User: The target is Hcp, the type VI secretion system tube protein, from Gammaproteobacteria.

Target sequence: MSIFMNYEGIKGESSDQGHQDWIDIDSWQFGVERKMTSNSSTQGDRESSNAEISALRVTKKMDSATNKLFLESCCGKGKKVILHLTKTGSGSGTDVYMQYTLENALISSYTVGGIANDTDRPTEIIIISFTAIESRYTPYNDDGAAASPDAVGFDTAKNIKNSL

Starting binder: SDRRLRRRARRELRRLVRRLRRNGLTDDAQAQRLLALFAFLAQFEPRFVQEVQGEMQEFQRERFEELREERRQQ

Structure prediction before any mutation:
């Protein structure tokens, strides 16, 4: 699995076909949590509070995007961020099976660290807050062809579940 | 290695961060200087760097709440 990030206006070093100049990402994590504060004395009426979606945590090696991401963490005003999760495709390239799109993304934490044994470039840990997220999953058939994608979104600013 | 140079760099970094909070980033020279100060201090003054990062994180959280409020009013 390869992970690529497009941070609006910030070029990375990826040379993957279809992800030229995207940022190579080592790891990603976010989650959905509902605050279950009820010591429910009533069975079956437990209703969670509004869902809270955590910020996106990514890790990457220091690269050509580092300086602009640092500046974004200092004084950014909100940008669009796209994360691609990819697999080795059945053909000649990589298949994007998951796309996350973040609206009004701001870097709320930027941490860099390194060890003076110099075999790898420093690791950066970046926490990205956002006001909305879309999740778009693309299944792939046994023949490797992409099937119809499925997408769902959530507005984290209003804490509103999307109900269809 | 120079204590005097590091003290000057720390003071300048805090001044630049406060200016960015007020005025935003308006000048490429300020951006380059800020990056140079941060890179220099990260090697020698990790606790100070952590303090400045904490201040920046607080500023970004305030900015994020402004964006959330704007979206709620739409």
């Amino acid at each position: 699995m390869s992970i690529f990030m497009n941070y609006e206006g910030i070029k990375g070093e990826s040379s993957d076909q279809g992800h030229q100049d995207w940022i190579d990402i080592d790891s990603w994590q976010f989650g959905v949590e509902r605050k279950m504060t009820s010591n429910s004395s009533t069975q079956g009426d437990r209703e969670s509070s509004n869902a809270e979606i955590s910020a996106l945590r990514v890790t990457k090696k220091m690269d050509s995007a580092t300086n602009k991401l640092f500046l974004e963490s200092c004084c950014g005003k909100g940008k669009k961020v796209i994360l691609h999760l990819t697999k080795t495709g059945s053909g000649s390239g990589t298949d994007v099976y998951m796309q996350y799109t973040l609206e009004n993304a701001l870097i709320s934490s930027y941490t860099v660290g390194g060890i003076a044994n110099d075999t790898d470039r420093p690791t950066e840990i970046i926490i990205i807050s956002f006001t909305a997220i879309e999740s778009r999953y693309t299944p792939y058939n046994d023949d490797g062809a992409a099937a119809s994608p499925d997408a769902v979104g959530f507005d984290t600013a209003k804490n509103i579940k999307n109900s269809l | 290695s120079d204590r005097r140079l590091r003290r000057r760099a720390r003071r300048e970094l805090r001044r630049l961060v406060r200016r960015l909070r007020r005025n935003g980033l308006t000048d490429d020279a300020q951006a380059q200087r800020l990056l140079a100060l941060f890179a220099f201090l990260a090697q020698f003054e990790p606790r100070f760097v952590q303090e400045v990062q904490g201040e920046m994180q607080e500023f970004q959280r305030e900015r994020f709440e402004e964006l959330r409020e704007e979206r709620r009013q739409q």

Reply: All structures and binding effects discussed here are computed predictions, and none is a measurement.

User: In the first round, is F64L+R71W+R72F predicted to bind better, worse or the same? The binder's F64 rests on target L106, S129, F130 and T131, its R71 forms salt bridges with E103 and D155, and its R72 grazes A157 and K158.

Reply: Worse, with no reliable binding pose. Losing the salt bridges may contribute, since tryptophan has no charge to offer those acids.

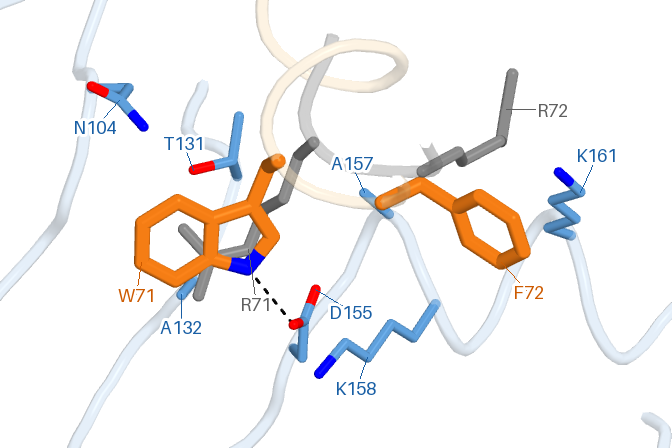
R71W+R72F near target D155, A157 and K158, with old side chains gray, new ones orange and target residues blue. These views use one predicted model apiece and draw its polar contacts as dashes; some don't hold up in repeat predictions, and the text doesn't count them.

User: How would binding shift with M56W+F64S? Both sit in the binder's third helix, M56 against target C74 and F64 on the L106 patch.

Reply: It would likely weaken, and the model finds no convincing pose. Serine may be too small and polar to cover L106, or tryptophan too bulky beside C74.

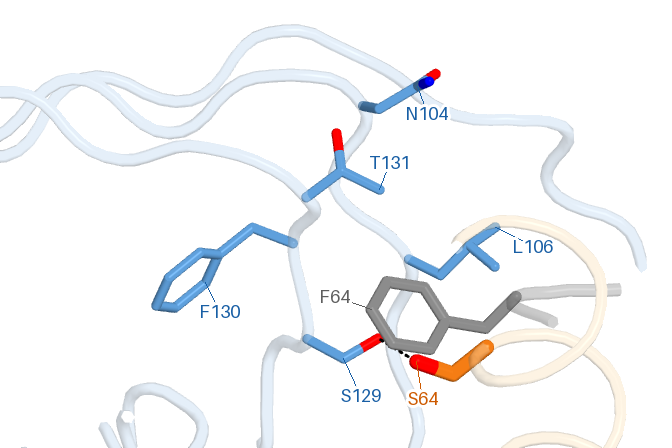
F64S beside target L106, S129, F130 and T131.

User: What is the impact of A31L+F64W? A31, in the binder's second helix, touches target L71, and F64 covers L106.

Reply: Negative, the model predicts, with the binder's placement uncertain. Both side chains grow, so crowding at either site is plausible.

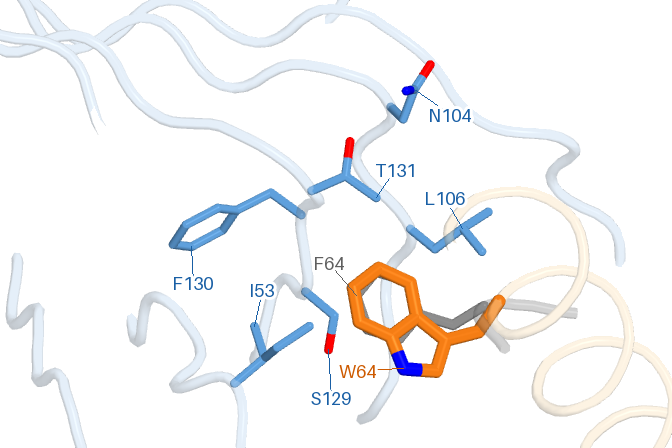
F64W near target L106, F130 and T131.

User: Does L34Y+Q60E beat the reference, still the starting design? Binder L34 and Q60 both touch target C74, and Q60 also meets S73 and hydrogen-bonds to E72's backbone.

Reply: It is predicted to do worse, without a dependable pose. Glutamate cannot donate a hydrogen bond as glutamine does, and tyrosine needs more room than leucine. Either could matter.

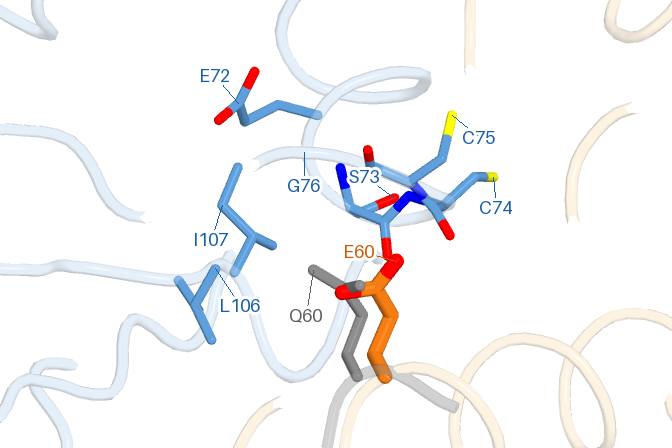
Q60E beside target E72, S73 and C74.

User: How would binding respond to L34N+R68G? The binder's L34 lies against target C74, and its R68 against A157.

Reply: It would probably weaken, and no clear pose emerges. Asparagine gives up nonpolar surface, while glycine removes a side chain and may loosen the third helix.

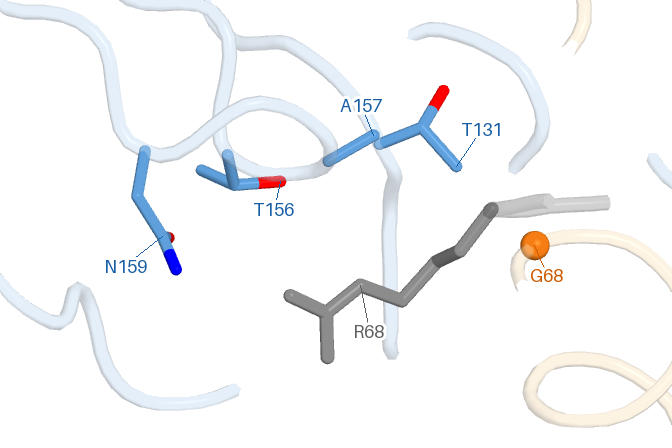
R68G near target T131 and A157, with the variant overlaid on the reference pose.

User: What effect would L35E+Q53K+Q60L have? Binder L35 nestles against target N67, F70 and L71, Q53 has no lasting contact, and Q60 bonds to E72's backbone.

Reply: A negative one, most likely, with no trustworthy pose. Placing a charge against nonpolar F70 and L71 is a plausible cost, though all three mutations are suspects.

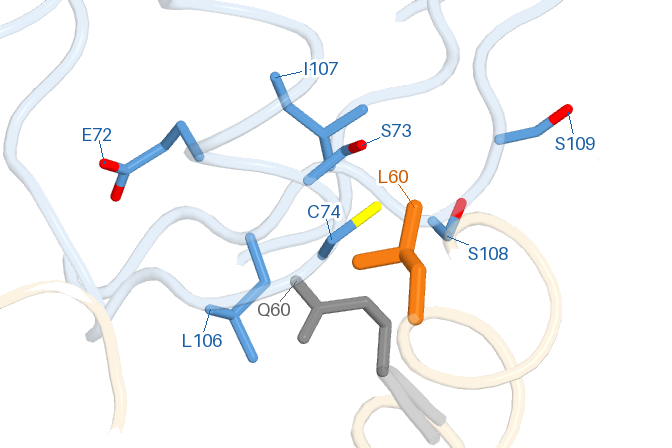
Q60L near target E72, S73, C74 and L106.

User: Where does M56R+Q57D rank? Binder M56 touches target C74, while Q57 only brushes S108, S109 and Y110.

Reply: Far better in predicted binding, so it becomes the reference. R56 lies along S73 and C74, and D57 has no stable contact. The binder's first helix joins in: R21 hydrogen-bonds to C74's backbone and touches C75, and R22's backbone bonds to K77. Binder A31 leaves L71, and Q60 and R63 lose their bonds to E72 and G76. This suggests the pair reseats the binder, with arginine's long stem and polar tip perhaps suiting the partly polar site.

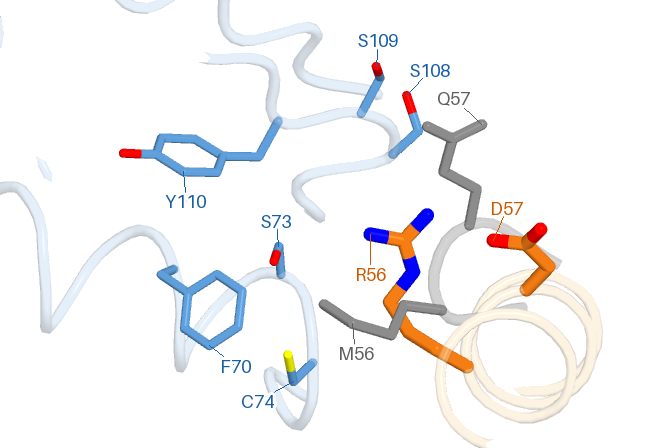
M56R+Q57D near target S73, C74, S108 and Y110.

User: How would R21A+R56Y change binding? Binder R21 holds target C74's backbone and C75, and R56 meets S73 and C74.

Reply: It would likely weaken sharply, and the pose becomes unreliable. Alanine cannot replace R21's hydrogen bond, and a rigid ring may fit poorly at 56, where tryptophan also featured in a weaker variant.

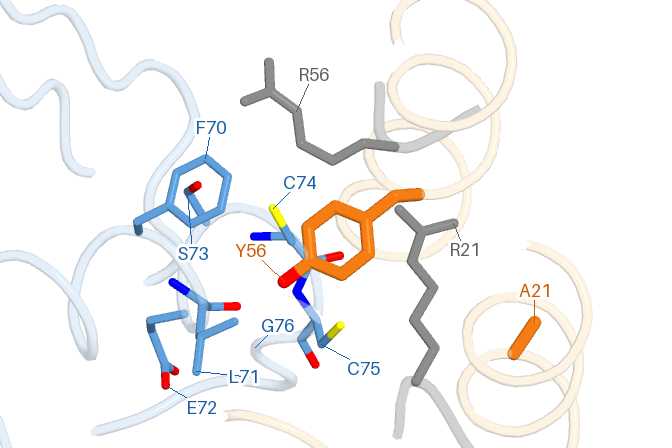
R21A+R56Y near target S73, C74 and C75, with the variant overlaid on the reference pose.

User: How would you describe the impact of D28E+F64M? Binder D28 skims target K68, and F64 now touches L106, S129 and F130.

Reply: Positive, most likely, and this is the new reference. M64 keeps all three partners, E28 makes no consistent contact, and binder R71 loses its packing against D155. Flexible methionine may fit where leucine, serine and tryptophan do not, but none was tried alone, and the contacts don't explain the gain.

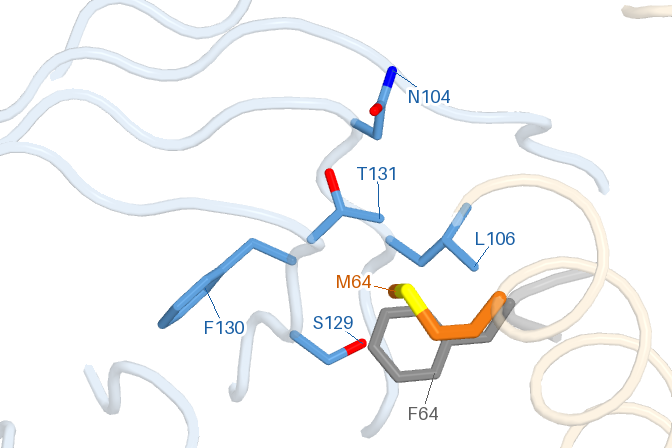
F64M against target L106, S129 and F130.

User: Is L25I+E58Q+F59L better or worse? L25, in a binder loop, touches target L71, E72 and C75. In the third helix, F59 rests on C75 and E58 has no regular partner.

Reply: Much worse, by prediction. I25 only grazes C74 and C75, and neither Q58 nor L59 engages the target. Binder R21 loses C74 and C75, and F38 loses C74, although A31 regains L71 and Q60 reaches E72 and S73. A weaker hold around C75 is the likely cause.

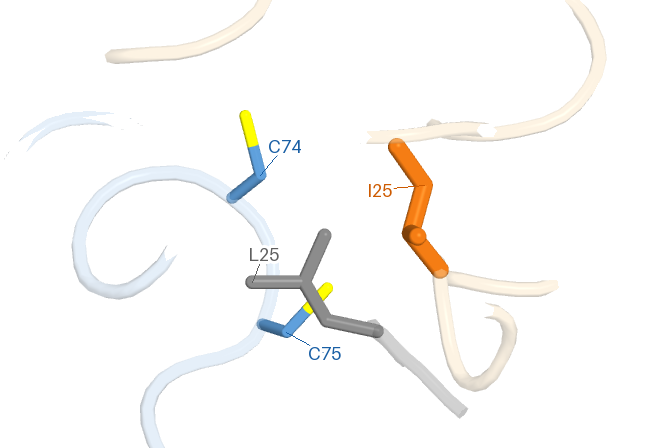
L25I near target C74 and C75, with the reference binder overlaid on the new pose.

User: Which way would L34K+L67I move binding? The binder's L34 now touches target L71, and its L67 touches N104.

Reply: It would probably fall steeply, with no credible pose. Lysine brings charge to a nonpolar contact, and isoleucine, branched close to the backbone, suits helices less well than leucine.

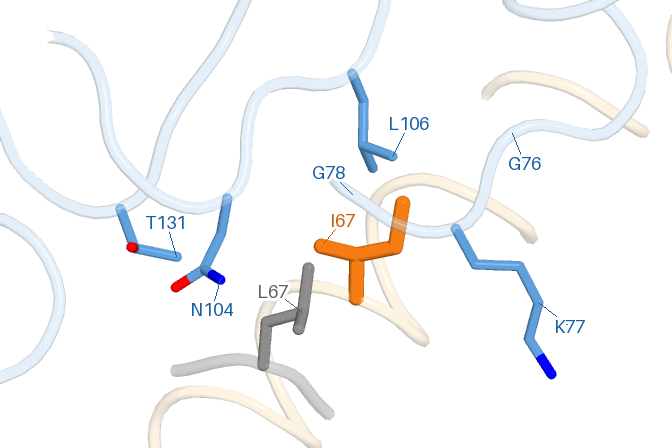
L67I near target N104 and L106, with the variant overlaid on the reference pose.

User: What would L16F+L25I+Q32R do? Of these binder residues, only L25 consistently touches the target, at L71, E72 and C75.

Reply: The expected effect is strongly negative. I25 keeps L71 and C75 but not E72, binder L35 loses F70, and F16 and R32 stay off the target. These modest changes don't account for so large a drop.

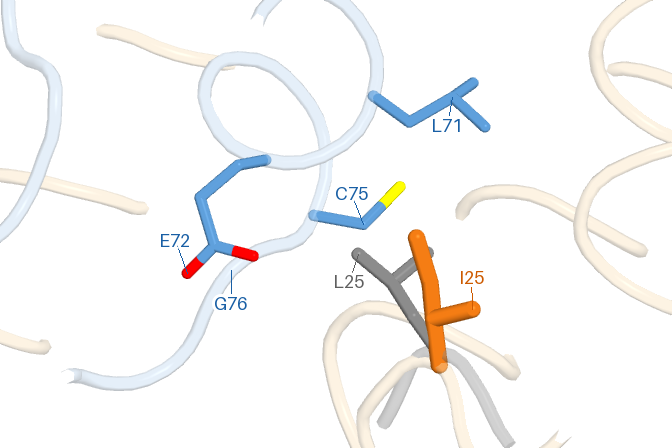
L25I beside target L71, E72 and C75.

User: How does L25I+Q53V+Q60M compare? Binder L25 has those same three partners, Q53 just brushes target F70, and Q60 now bonds to the backbones of S73 and I107.

Reply: It is predicted to bind better and becomes the reference. I25 keeps all three partners, V53 settles on F70, and M60 spans S73, C74, G76 and L106. Binder R56 gains hydrogen bonds to S73 and Y110's backbone, and R71 packs against D155 again, while L35 loses F70. Since L25I also appears in two weaker variants, nonpolar coverage from V53 and M60 is the likelier explanation.

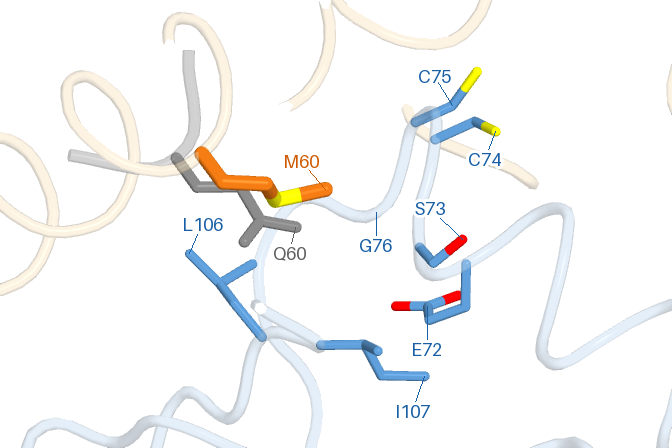
Q60M among target S73, C74, G76 and L106.

User: How would binding shift with T26P+Q32R+F38L? Binder T26 and Q32 have no persistent target contact, while F38 leans on target F70.

Reply: It would likely weaken greatly, leaving the pose unresolved. Leucine may not replace the ring against F70, and proline could reshape the loop beside binder I25.

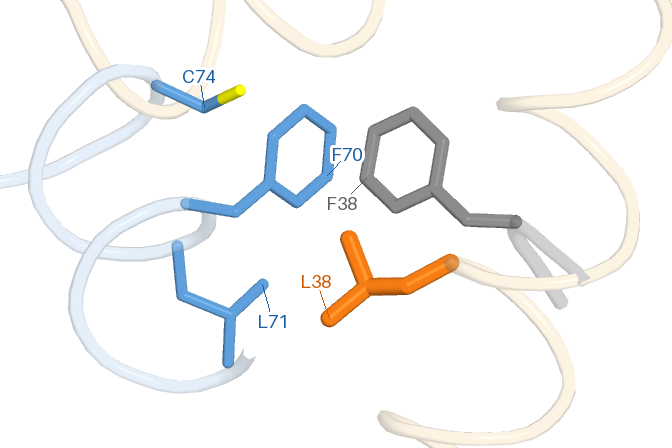
F38L near target F70, L71 and C74, with the variant overlaid on the reference pose.

User: What is the impact of A36G+E45D? A36 is in the binder's second helix and E45 in the following loop, neither with a lasting target contact.

Reply: Strongly negative, most likely, and no firm pose remains. Contacts offer no explanation, but glycine may destabilize the helix, and the shorter aspartate may disturb the loop.

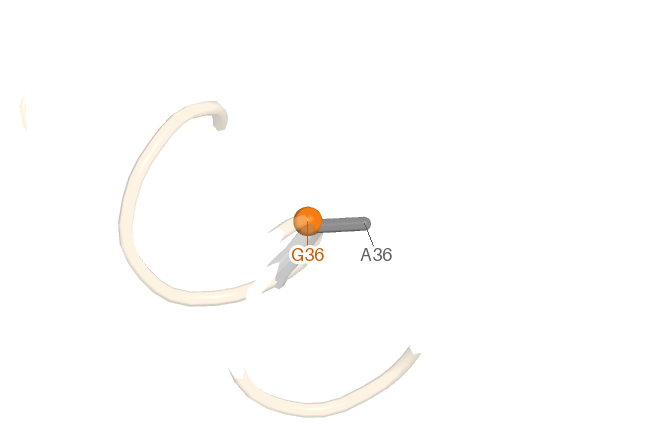
A36G with the variant overlaid on the reference pose and no target residue close enough to draw.

User: Is A36G+E62Q better, worse or the same? Like A36, the binder's third-helix E62 stays off the target.

Reply: Worse, the model predicts, though less severely than the previous round. Neither new residue gains a contact. The shared glycine fits the idea of a loosened helix, without proving it.

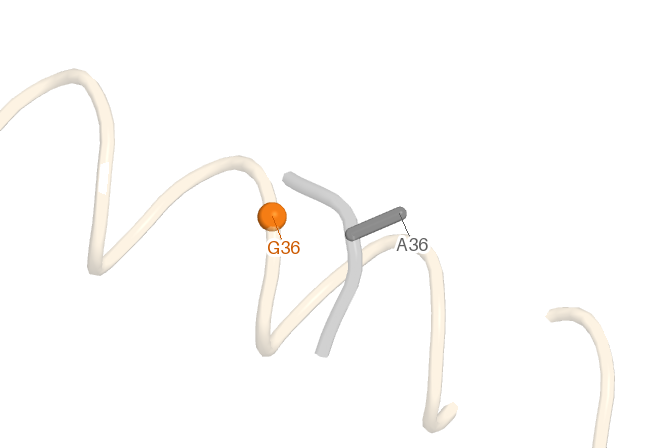
A36G, with no target residue near enough to show.

User: How would binding change with T26P+Q32R, at those two binder positions lacking target contacts?

Reply: It would probably weaken. Neither new residue engages the target, yet binder R56 loses its bonds to S73 and Y110, suggesting an indirect shift. The same pair fares much worse with F38L added, which points to F38 as an important anchor.

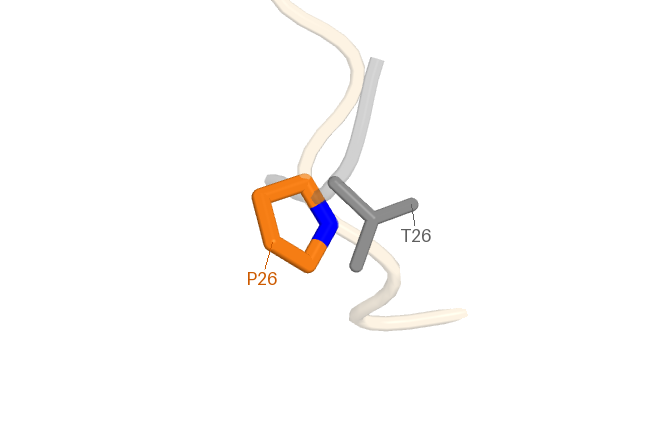
T26P, with no target residue within drawing range.

User: Which design is best overall?

Reply: The one carrying L25I+D28E+Q53V+M56R+Q57D+Q60M+F64M. It is predicted to bind far better than the start, with a confidently modelled interface.

Final binder: SDRRLRRRARRELRRLVRRLRRNGITDEAQAQRLLALFAFLAQFEPRFVQEVVGERDEFMRERMEELREERRQQ

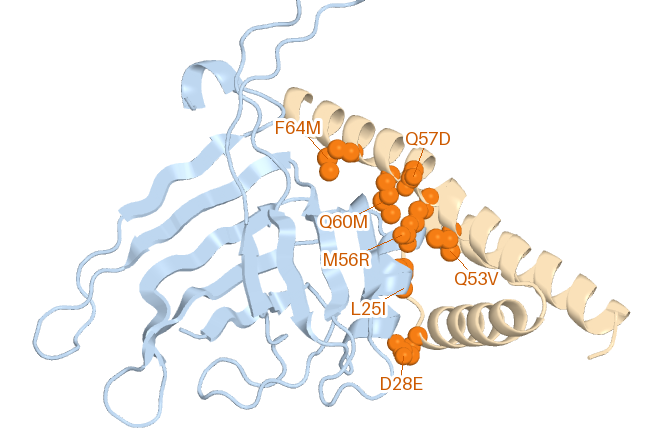
The final complex, with the target pale blue, the binder pale orange and side chains that differ from the start as orange spheres.

User: What does this target want from a binder?

Reply: The predictions favor nonpolar coverage of the target helix running from N67 to C75. Binder F38 and V53 meet F70; I25, L34 and L35 meet L71; and V17, L20, I25 and F59 surround C75. On the neighboring strands, they favor flexible methionines at binder 60 and 64, which cover target L106 together with L67.

Polar contacts complete the modelled interface. Binder R21 bonds to C74's backbone, R56 to S73 and Y110's backbone, and R63 to K77's backbone. Binder R71 forms a salt bridge with D155, and in the final model E28 forms one with K68.

The predictions argue against shrinking F38 to leucine. More tentatively, because mutations come in groups, they disfavor polar or charged residues at binder 34 and 35, aromatic rings at 56, removing the arginines at 21 and 71, glycine within helices and proline at 26.